Target: tRNA threonylcarbamoyladenosine biosynthesis protein TsaE, from Paracoccaceae.

Target sequence: MPNINAESPELELAGVVELADDAATARIGAALGAALAPGDAALLLGSLGAGKTALARAAIAARLRMAGRPPEDIPSPTFTLIQVYEADAPIWHADLYRLDGEDEVLELGLDEAFADAIVFVEWPEKLGALAPTRRLELSLTAPAKGGRRLDWRGKGGGWGRVAAVLERAS

Starting minibinder: MEYVIILIIKRRPRDDPDRFRIVQIQLARADDPDDAERILEEFERIQERLERSGEYEVIIIYKERER

Computed backbone of the complex, before any changes:
Amino acid sequence: MPNINAESPELELAGVVELADDAATARIGAALGAALAPGDAALLLGSLGAGKTALARAAIAARLRMAGRPPEDIPSPTFTLIQVYEADAPIWHADLYRLDGEDEVLELGLDEAFADAIVFVEWPEKLGALAPTRRLELSLTAPAKGGRRLDWRGKGGGWGRVAAVLERAS
Amino acid sequence: MEYVIILIIKRRPRDDPDRFRIVQIQLARADDPDDAERILEEFERIQERLERSGEYEVIIIYKERER
């Protein structure tokens, strides 16, 4: 069987979701949480206050609920860099805003998490060359007319199920 | 001189109680050694509180580096 899809400059799955309010962000987050699988990394881009944390938390809460796990209420202290949740698989939520270089990323074990867990990364610019080549990029912006705009893009293969969920919720 | 203090919190999972797994990592920075000491003391209080239950292992890493 030829492996033509792995080496072609393939069609990237991408799209836009308009998020009228916080409830829309929560609904899209929940849909993402249901669709992601261990080994998937969702890289959250956007300015401070763009809704990245809210989207990640909605996805994590939905996945925990699906697994029959109560939402964990570990406070988000001033210095939190990584929070890990136990659903049907481990979920890592990393906020890299406070990092100061790739050497600090290596010390955190994120490369192992990318292989085995569902990973949400805020401020993924800090990953540099350590960013996984297969990734879901989620860019949140705030249009002048209100609400949020989510531009999503699946880099590498394996995003069909996630794309279907995001397209249906558009 | 910059001070970097890292707190790594591991919990014993319900499905594998003989193994600690990471549940949280905190990272703080300070330029002033008095501020670094204050953060270290805060992290040590967290460590003491969590390890008292027997459900957590908490590792604190303290580093000095040139900016």
């Amino acid at each position: 069987m030829p492996n033509i899809n792995a080496e072609s400059p393939e069609l990237e799955l991408a799209g836009v979701v308009e998020l009228a309010d916080d409830a829309a962000t929560a609904r899209i987050g929940a849909a993402l949480g249901a669709a992601l699988a261990p080994g998937d990394a969702a890289l959250l881009l956007g300015s401070l206050g763009a809704g990245k944390t809210a989207l990640a938390r909605a996805a994590i809460a939905a996945r925990l609920r699906m697994a029959g796990r109560p939402p964990e209420d570990i406070p988000s202290p001033t210095f939190t860099l990584i929070q890990v949740y136990e659903a049907d698989a481990p979920i890592w939520h990393a906020d890299l805003y406070r990092l100061d270089g790739e050497d600090e990323v290596l010390e955190l074990g994120l490369d192992e998490a990318f292989a085995d867990a569902i990973v949400f990364v805020e401020w993924p610019e800090k990953l540099g060359a350590l960013a996984p080549t297969r990734r879901l990029e989620l860019s949140l912006t705030a249009p002048a007319k209100g609400g949020r705009r989510l531009d999503w893009r699946g880099k590498g293969g394996g995003w069909g199920r996630v794309a279907a969920v995001l397209e249906r919720a558009s | 001189m910059e001070y970097v203090i890292i707190l790594i919190i591991k919990r014993r999972p319900r499905d594998d109680p003989d193994r600690f797994r990471i549940v949280q990592i905190q990272l703080a920075r300070a330029d002033d050694p008095d501020d670094a000491e204050r953060i270290l003391e805060e992290f040590e209080r967290i460590q003491e509180r969590l390890e008292r239950s027997g459900e957590y292992e908490v590792i604190i890493i303290y580093k000095e580096r040139e900016r």

Structures and binding effects alike are computed by a structure prediction model that scores the interface; none is measured.

## Mutant 1: I25V/Q26N

Q: Both mutations fall on the binder's strand 2. Ile25 pairs through its backbone with the target's Leu81 and Ile82 and packs against Ile82 and Leu108. Gln26 lies against Pro77 and Phe79. What happens when both side chains shrink?

A: The predicted effect is neutral, so the starting design remains the incumbent. Val25 keeps the backbone pairing but loses Leu108, while Asn26 gains a hydrogen bond to the target's Thr80. Perhaps the small loss and the small gain offset each other.

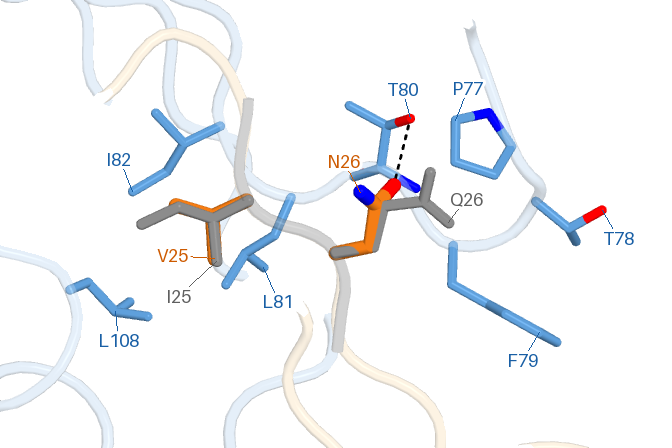
Close-up of I25V/Q26N, with old side chains gray, new ones orange and target residues blue, including Phe79, Thr80, Ile82 and Leu108. These views use one predicted model apiece and draw its polar contacts as dashes; the text goes by what most predictions agree on, which may be fewer bonds.

## Mutant 2: A28Q/R65K

Q: Ala28, on strand 2, rests on the target's Phe79. Arg65, on strand 3, forms salt bridges with Asp100 and Glu104. Does a longer polar side chain at 28, with one positive charge swapped for another at 65, change much?

A: This mutant outperforms the incumbent in silico and replaces it. Gln28 still rests on Phe79. Lys65 now bridges Asp103 and Glu104, and the binder's Arg29 picks up Asp100. Sharing the positive charges across more of the acidic patch may help, though the two mutations are not separated.

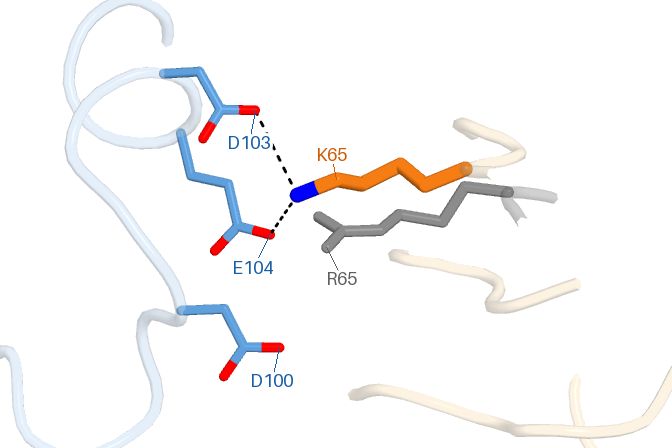
Close-up of R65K beside the target's Asp100, Asp103 and Glu104.

## Mutant 3: I6H/Q24D

Q: Ile6, on strand 1, makes only slight contact with the target's Glu107. Gln24, on strand 2, packs against Thr80 and Gln83 and hydrogen-bonds to Gln83. What do a histidine and a shorter, charged aspartate do here?

A: The pair is predicted to be strongly deleterious, and the incumbent stays. His6 gains nothing, and Asp24 is left with only glancing contacts. Its shorter side chain probably cannot replace glutamine's reach, but histidine's share of the damage is unknown.

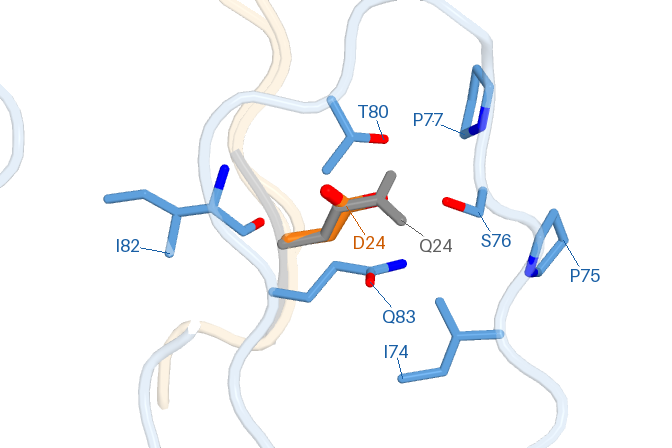
Close-up of Q24D among target residues including Pro75, Thr80 and Gln83.

## Mutant 4: I22V/Q24E

Q: Ile22, near the start of strand 2, packs on the target's Trp92. Gln24 is as before, packed on Thr80 and Gln83. Can position 22 lose a little bulk while position 24 takes a charge at full length?

A: In silico, nothing much changes, and the incumbent is kept. Val22 still covers Trp92, and Glu24 swaps its hydrogen bond from Gln83 to Thr80. A negative charge at position 24 seems tolerable when the side chain is as long as glutamine's.

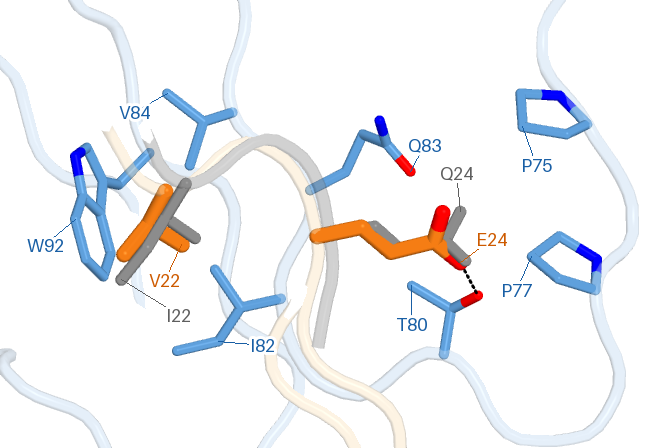
Close-up of I22V/Q24E with the target's Thr80, Gln83 and Trp92 among the residues drawn.

## Mutant 5: I6F/L27F

Q: Ile6 still has only slight contact with the target's Glu107. Leu27, on strand 2, pairs through its backbone with Phe79 and packs on Leu81. What might two larger, aromatic side chains find?

A: The predicted effect is positive, and this mutant becomes the new incumbent. Phe6 now packs on Leu81, Glu104, Glu107 and Leu108; Phe27 keeps Leu81 and adds Arg98 and Leu99. The likely gain is buried hydrophobic surface, with credit shared between the two mutations.

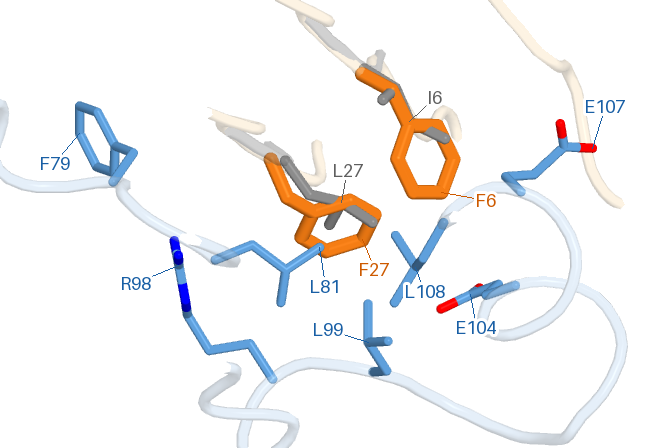
Close-up of I6F/L27F with the target's Leu81, Arg98, Leu99 and Leu108 among the residues drawn.

## Mutant 6: F27E/K65R

Q: Phe27 packs on the target's Leu81, Arg98 and Leu99, while Lys65 bridges Asp103 and Glu104. Would a glutamate facing Arg98, with arginine back at 65, do better?

A: The mutant underperforms in silico and is dropped. Glu27 does form a salt bridge with Arg98, but its packing on Leu81 and Leu99 disappears; Arg65 keeps Glu104 and loses the bridge to Asp103. The new charge pair may not repay the lost hydrophobic contact, although K65R could contribute too.

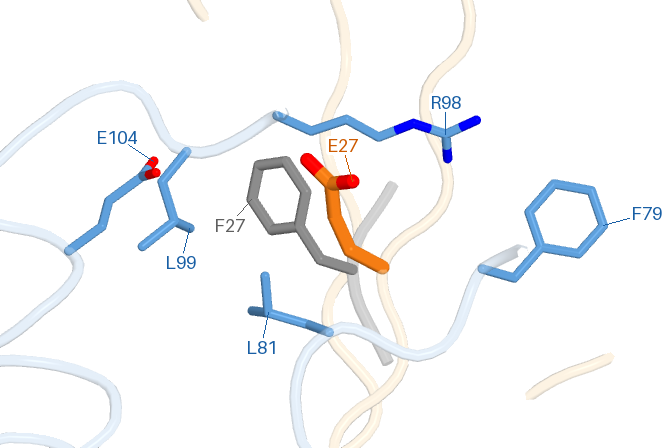
Close-up of F27E near the target's Leu81, Arg98 and Leu99.

## Mutant 7: F6W/F27K

Q: Phe6 packs on the target's Leu81, Glu104, Glu107 and Leu108. Phe27 covers Leu81, Arg98 and Leu99. Acidic residues lie nearby, so does a lysine at 27 suit them, with a still larger aromatic at 6?

A: Predicted to be deleterious, this mutant leaves the incumbent in place. Lys27 reaches Asp100 and Glu104 but gives up packing on Arg98 and Leu99, and Trp6 loses Glu107. As with glutamate, a charge at 27 seems a poor trade for the aromatic ring, though tryptophan's effect is not isolated.

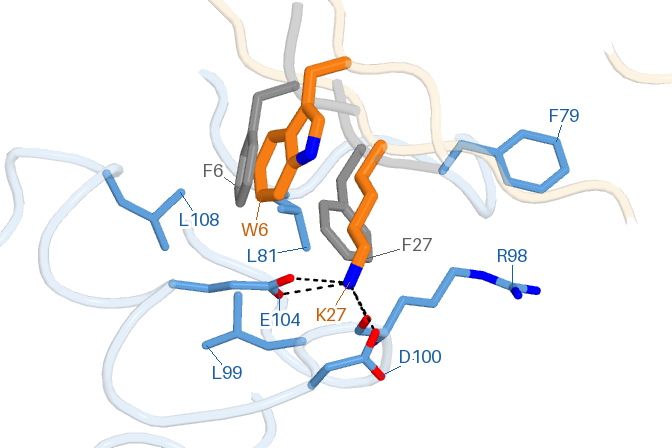
Close-up of F6W/F27K with the target's Leu81, Asp100, Glu104 and Leu108 among the residues drawn.

## Mutant 8: I22A/Q26E

Q: Ile22 packs on the target's Trp92, and Gln26 on Pro77 and Phe79. What follows from cutting position 22 down to alanine while giving 26 a negative charge?

A: The predicted effect is negative, and the incumbent holds. Glu26 actually gains hydrogen bonds, to Thr80 and to the backbone of Phe79. Ala22 still touches Trp92, but with less hydrophobic bulk, which may explain the loss; the contacts do not settle which mutation is responsible.

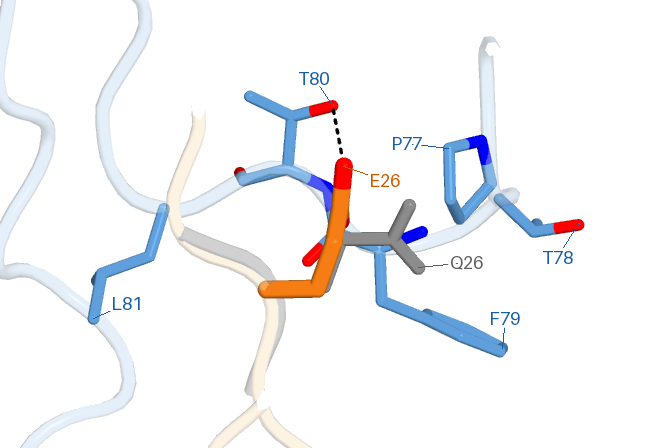
Close-up of Q26E beside the target's Pro77, Phe79 and Thr80.

## Mutant 9: I5F/D15A

Q: Ile5, on strand 1, has no steady contact with the target. Asp15, in a loop, forms a salt bridge with the target's Arg69. How much is that bridge worth?

A: Little, by this prediction: the mutant is neutral, and the incumbent is retained. Phe5 finds no steady contact and Ala15 loses the bridge. An isolated charge pair at the edge may add little, unless Phe5 is quietly compensating.

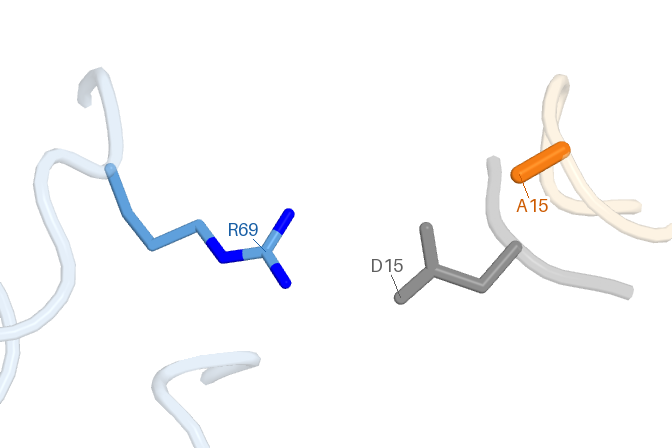
Close-up of D15A beside the target's Arg69.

## Mutant 10: V23I/R29P

Q: Val23, on strand 2, packs on the target's Ile74 and pairs through its backbone with Gln83 and Val84. Arg29, at the strand's far end, bridges Asp100 and Glu104 and hydrogen-bonds to the backbone of Arg98. Can proline stand in for that arginine?

A: It underperforms in silico, so the incumbent survives. Ile23 repeats valine's contacts, while Pro29 only grazes Arg98. The lost positive charge is the likelier cause, since proline cannot answer the target's acids.

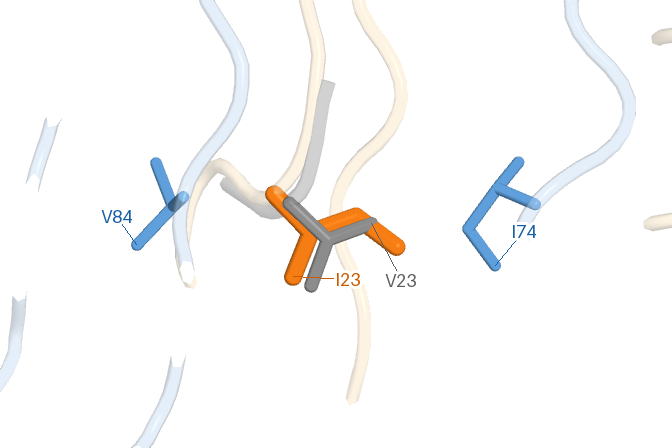
Close-up of V23I beside the target's Ile74 and Val84.

## Mutant 11: Q24W/R29W

Q: Gln24 now packs on the target's Pro77 and Thr80 and hydrogen-bonds to Gln83 and the backbone of Pro75. Arg29 holds Asp100 and Glu104. What if both become tryptophan?

A: The mutant is predicted to be far worse, and the incumbent stands. Neither tryptophan settles into a position the model trusts, so there are no new contacts to interpret. Excess bulk at 24 and lost charge at 29 are both plausible causes.

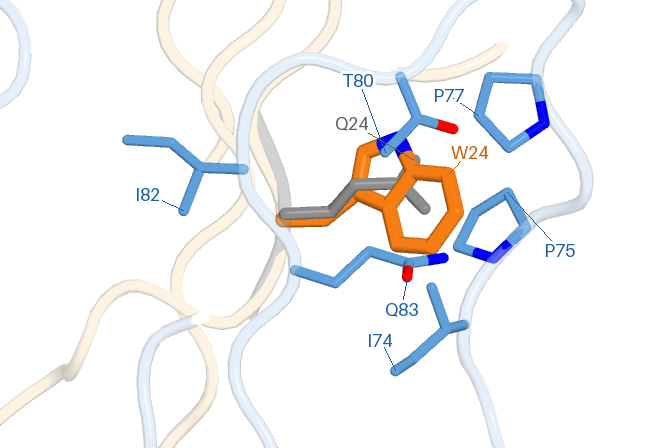
Close-up of Q24W among target residues including Pro75, Pro77, Thr80 and Gln83.

## Mutant 12: I25V/R29K

Q: Ile25 packs on the target's Ile82 and Leu108, and Arg29 bridges Asp100 and Glu104. Is any positive charge at 29 enough?

A: Apparently not: the predicted effect is negative, and the incumbent remains. Val25 drops Leu108 but touches Leu81. Lys29 keeps Asp100, yet loses Glu104 and the hydrogen bond to the backbone of Arg98. Lysine may simply make fewer polar contacts here than arginine.

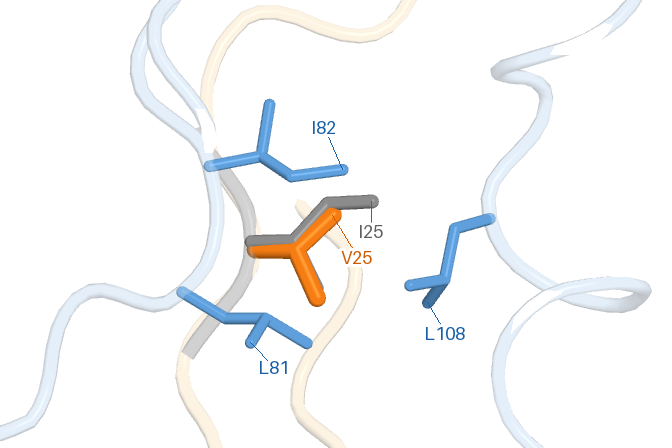
Close-up of I25V beside the target's Leu81, Ile82 and Leu108.

## Mutant 13: D15N/R29S

Q: Asp15 bridges the target's Arg69, and Arg29 bridges Asp100 and Glu104. What if both charges give way to small polar groups?

A: This mutant is predicted to be deleterious and is not carried forward. Neither Asn15 nor Ser29 keeps a steady contact. Since D15A came with a neutral result, suspicion leans towards serine, which is short and uncharged beside two acids.

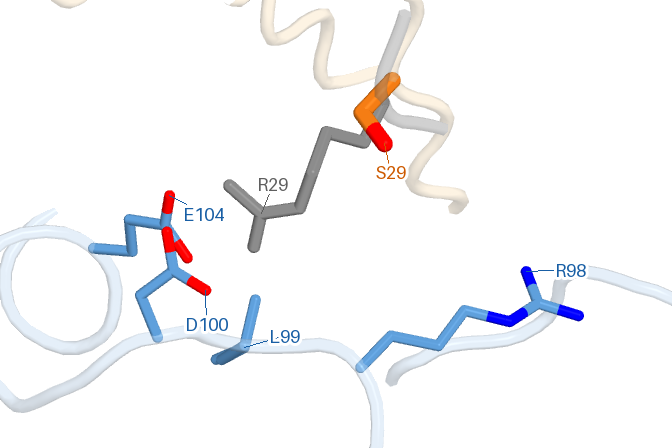
Close-up of R29S beside the target's Arg98, Asp100 and Glu104.

## Mutant 14: D15Y/Q24Y

Q: Asp15 bridges the target's Arg69; Gln24 touches Pro75, Pro77, Thr80 and Gln83. Could tyrosine, aromatic but able to hydrogen-bond, serve at both places?

A: In silico it falls short of the incumbent, which stays. Tyr15 packs on the target's Pro90, while Tyr24 keeps only Thr80. A bulky ring at 24 probably fits less well than a slim, flexible side chain, though D15Y may play a part.

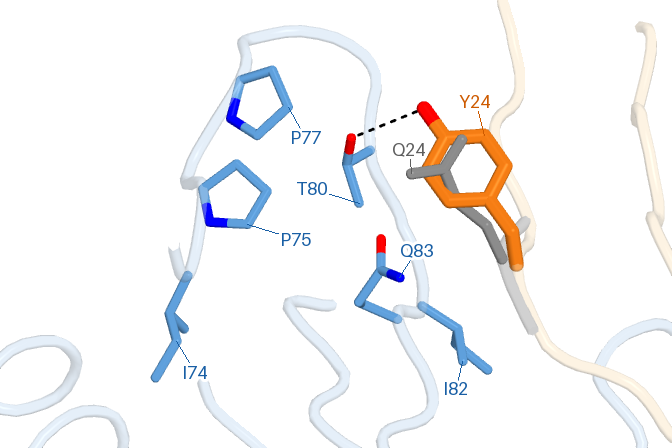
Close-up of Q24Y among target residues including Pro75, Pro77, Thr80 and Gln83.

## Mutant 15: P13R/I25V

Q: Pro13, in a loop, just brushes the target's Glu86, and Ile25 packs on Ile82 and Leu108. Does a new positive charge near Glu86 help, alongside a trimmed 25?

A: The prediction is neutral, leaving the incumbent unchanged. Arg13 itself finds no steady contact; instead the binder's Arg21 bridges Glu86. Val25 again loses Leu108 and keeps its backbone pairing, so this trim looks tolerable.

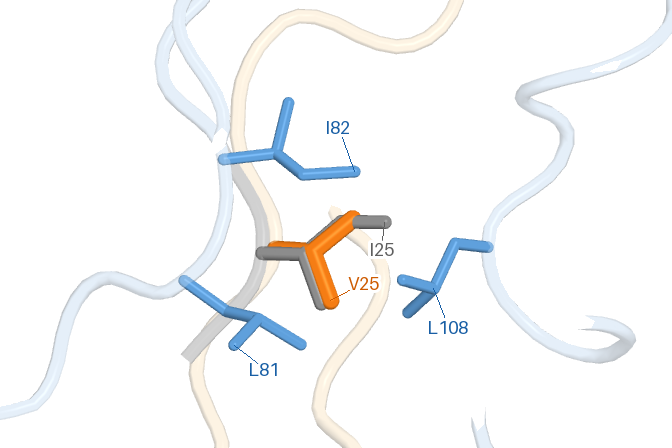
Close-up of I25V with the target's Leu81, Ile82 and Leu108.

## Mutant 16: Q24E/E37R

Q: Gln24 makes its contacts with Pro75, Pro77, Thr80 and Gln83 of the target, while Glu37, on helix 1, touches nothing there. Does reversing a distant charge matter, with glutamate at 24?

A: No clear difference is predicted, and the incumbent is kept. Glu24 hydrogen-bonds to Thr80 and packs on Gln83, giving up Pro75 and Pro77. Arg37 remains out of contact. Similar length may again let glutamate substitute for glutamine.

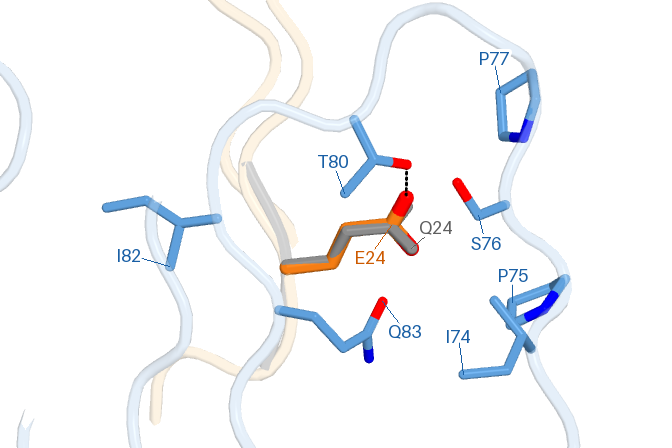
Close-up of Q24E among target residues including Pro75, Pro77, Thr80 and Gln83.

## The final design

The overall best is the mutant carrying A28Q, R65K, I6F and L27F, predicted to be far better than the starting design.

Final sequence: MEYVIFLIIKRRPRDDPDRFRIVQIQFQRADDPDDAERILEEFERIQERLERSGEYEVIIIYKEKER

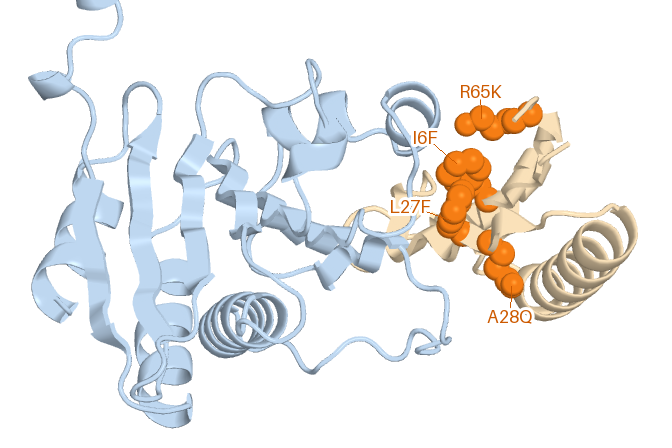
The whole final complex, with the target pale blue, the binder pale orange, and the side chains that differ from the start shown as orange spheres.

## What this target wants from a binder

Q: Which positions carry the interface, and what does each need?

A: The predictions favor a binder strand, residues 22 to 29, paired with the target's strand from Phe79 to Val84. Along it, position 22 appears to want a branched hydrophobic side chain against Trp92; valine is tolerated, while alanine is doubtful. Position 24 suits glutamine or glutamate, and aspartate, tyrosine and tryptophan all appear in losing mutants. Position 25 accepts isoleucine or valine.

Phenylalanine is favored at 6 and 27, over the target's Leu81 and its neighbors. Charge at 27 is best avoided, even when it finds a partner.

The target's acidic patch, Asp100, Asp103, Glu104 and Glu107, calls for positive charge. Arginine is favored at 29, where proline, tryptophan, lysine and serine all come with losses, and lysine at 65. The salt bridge from Asp15 looks dispensable. Most mutations were tested in pairs, so these preferences are leads to test, not settled rules.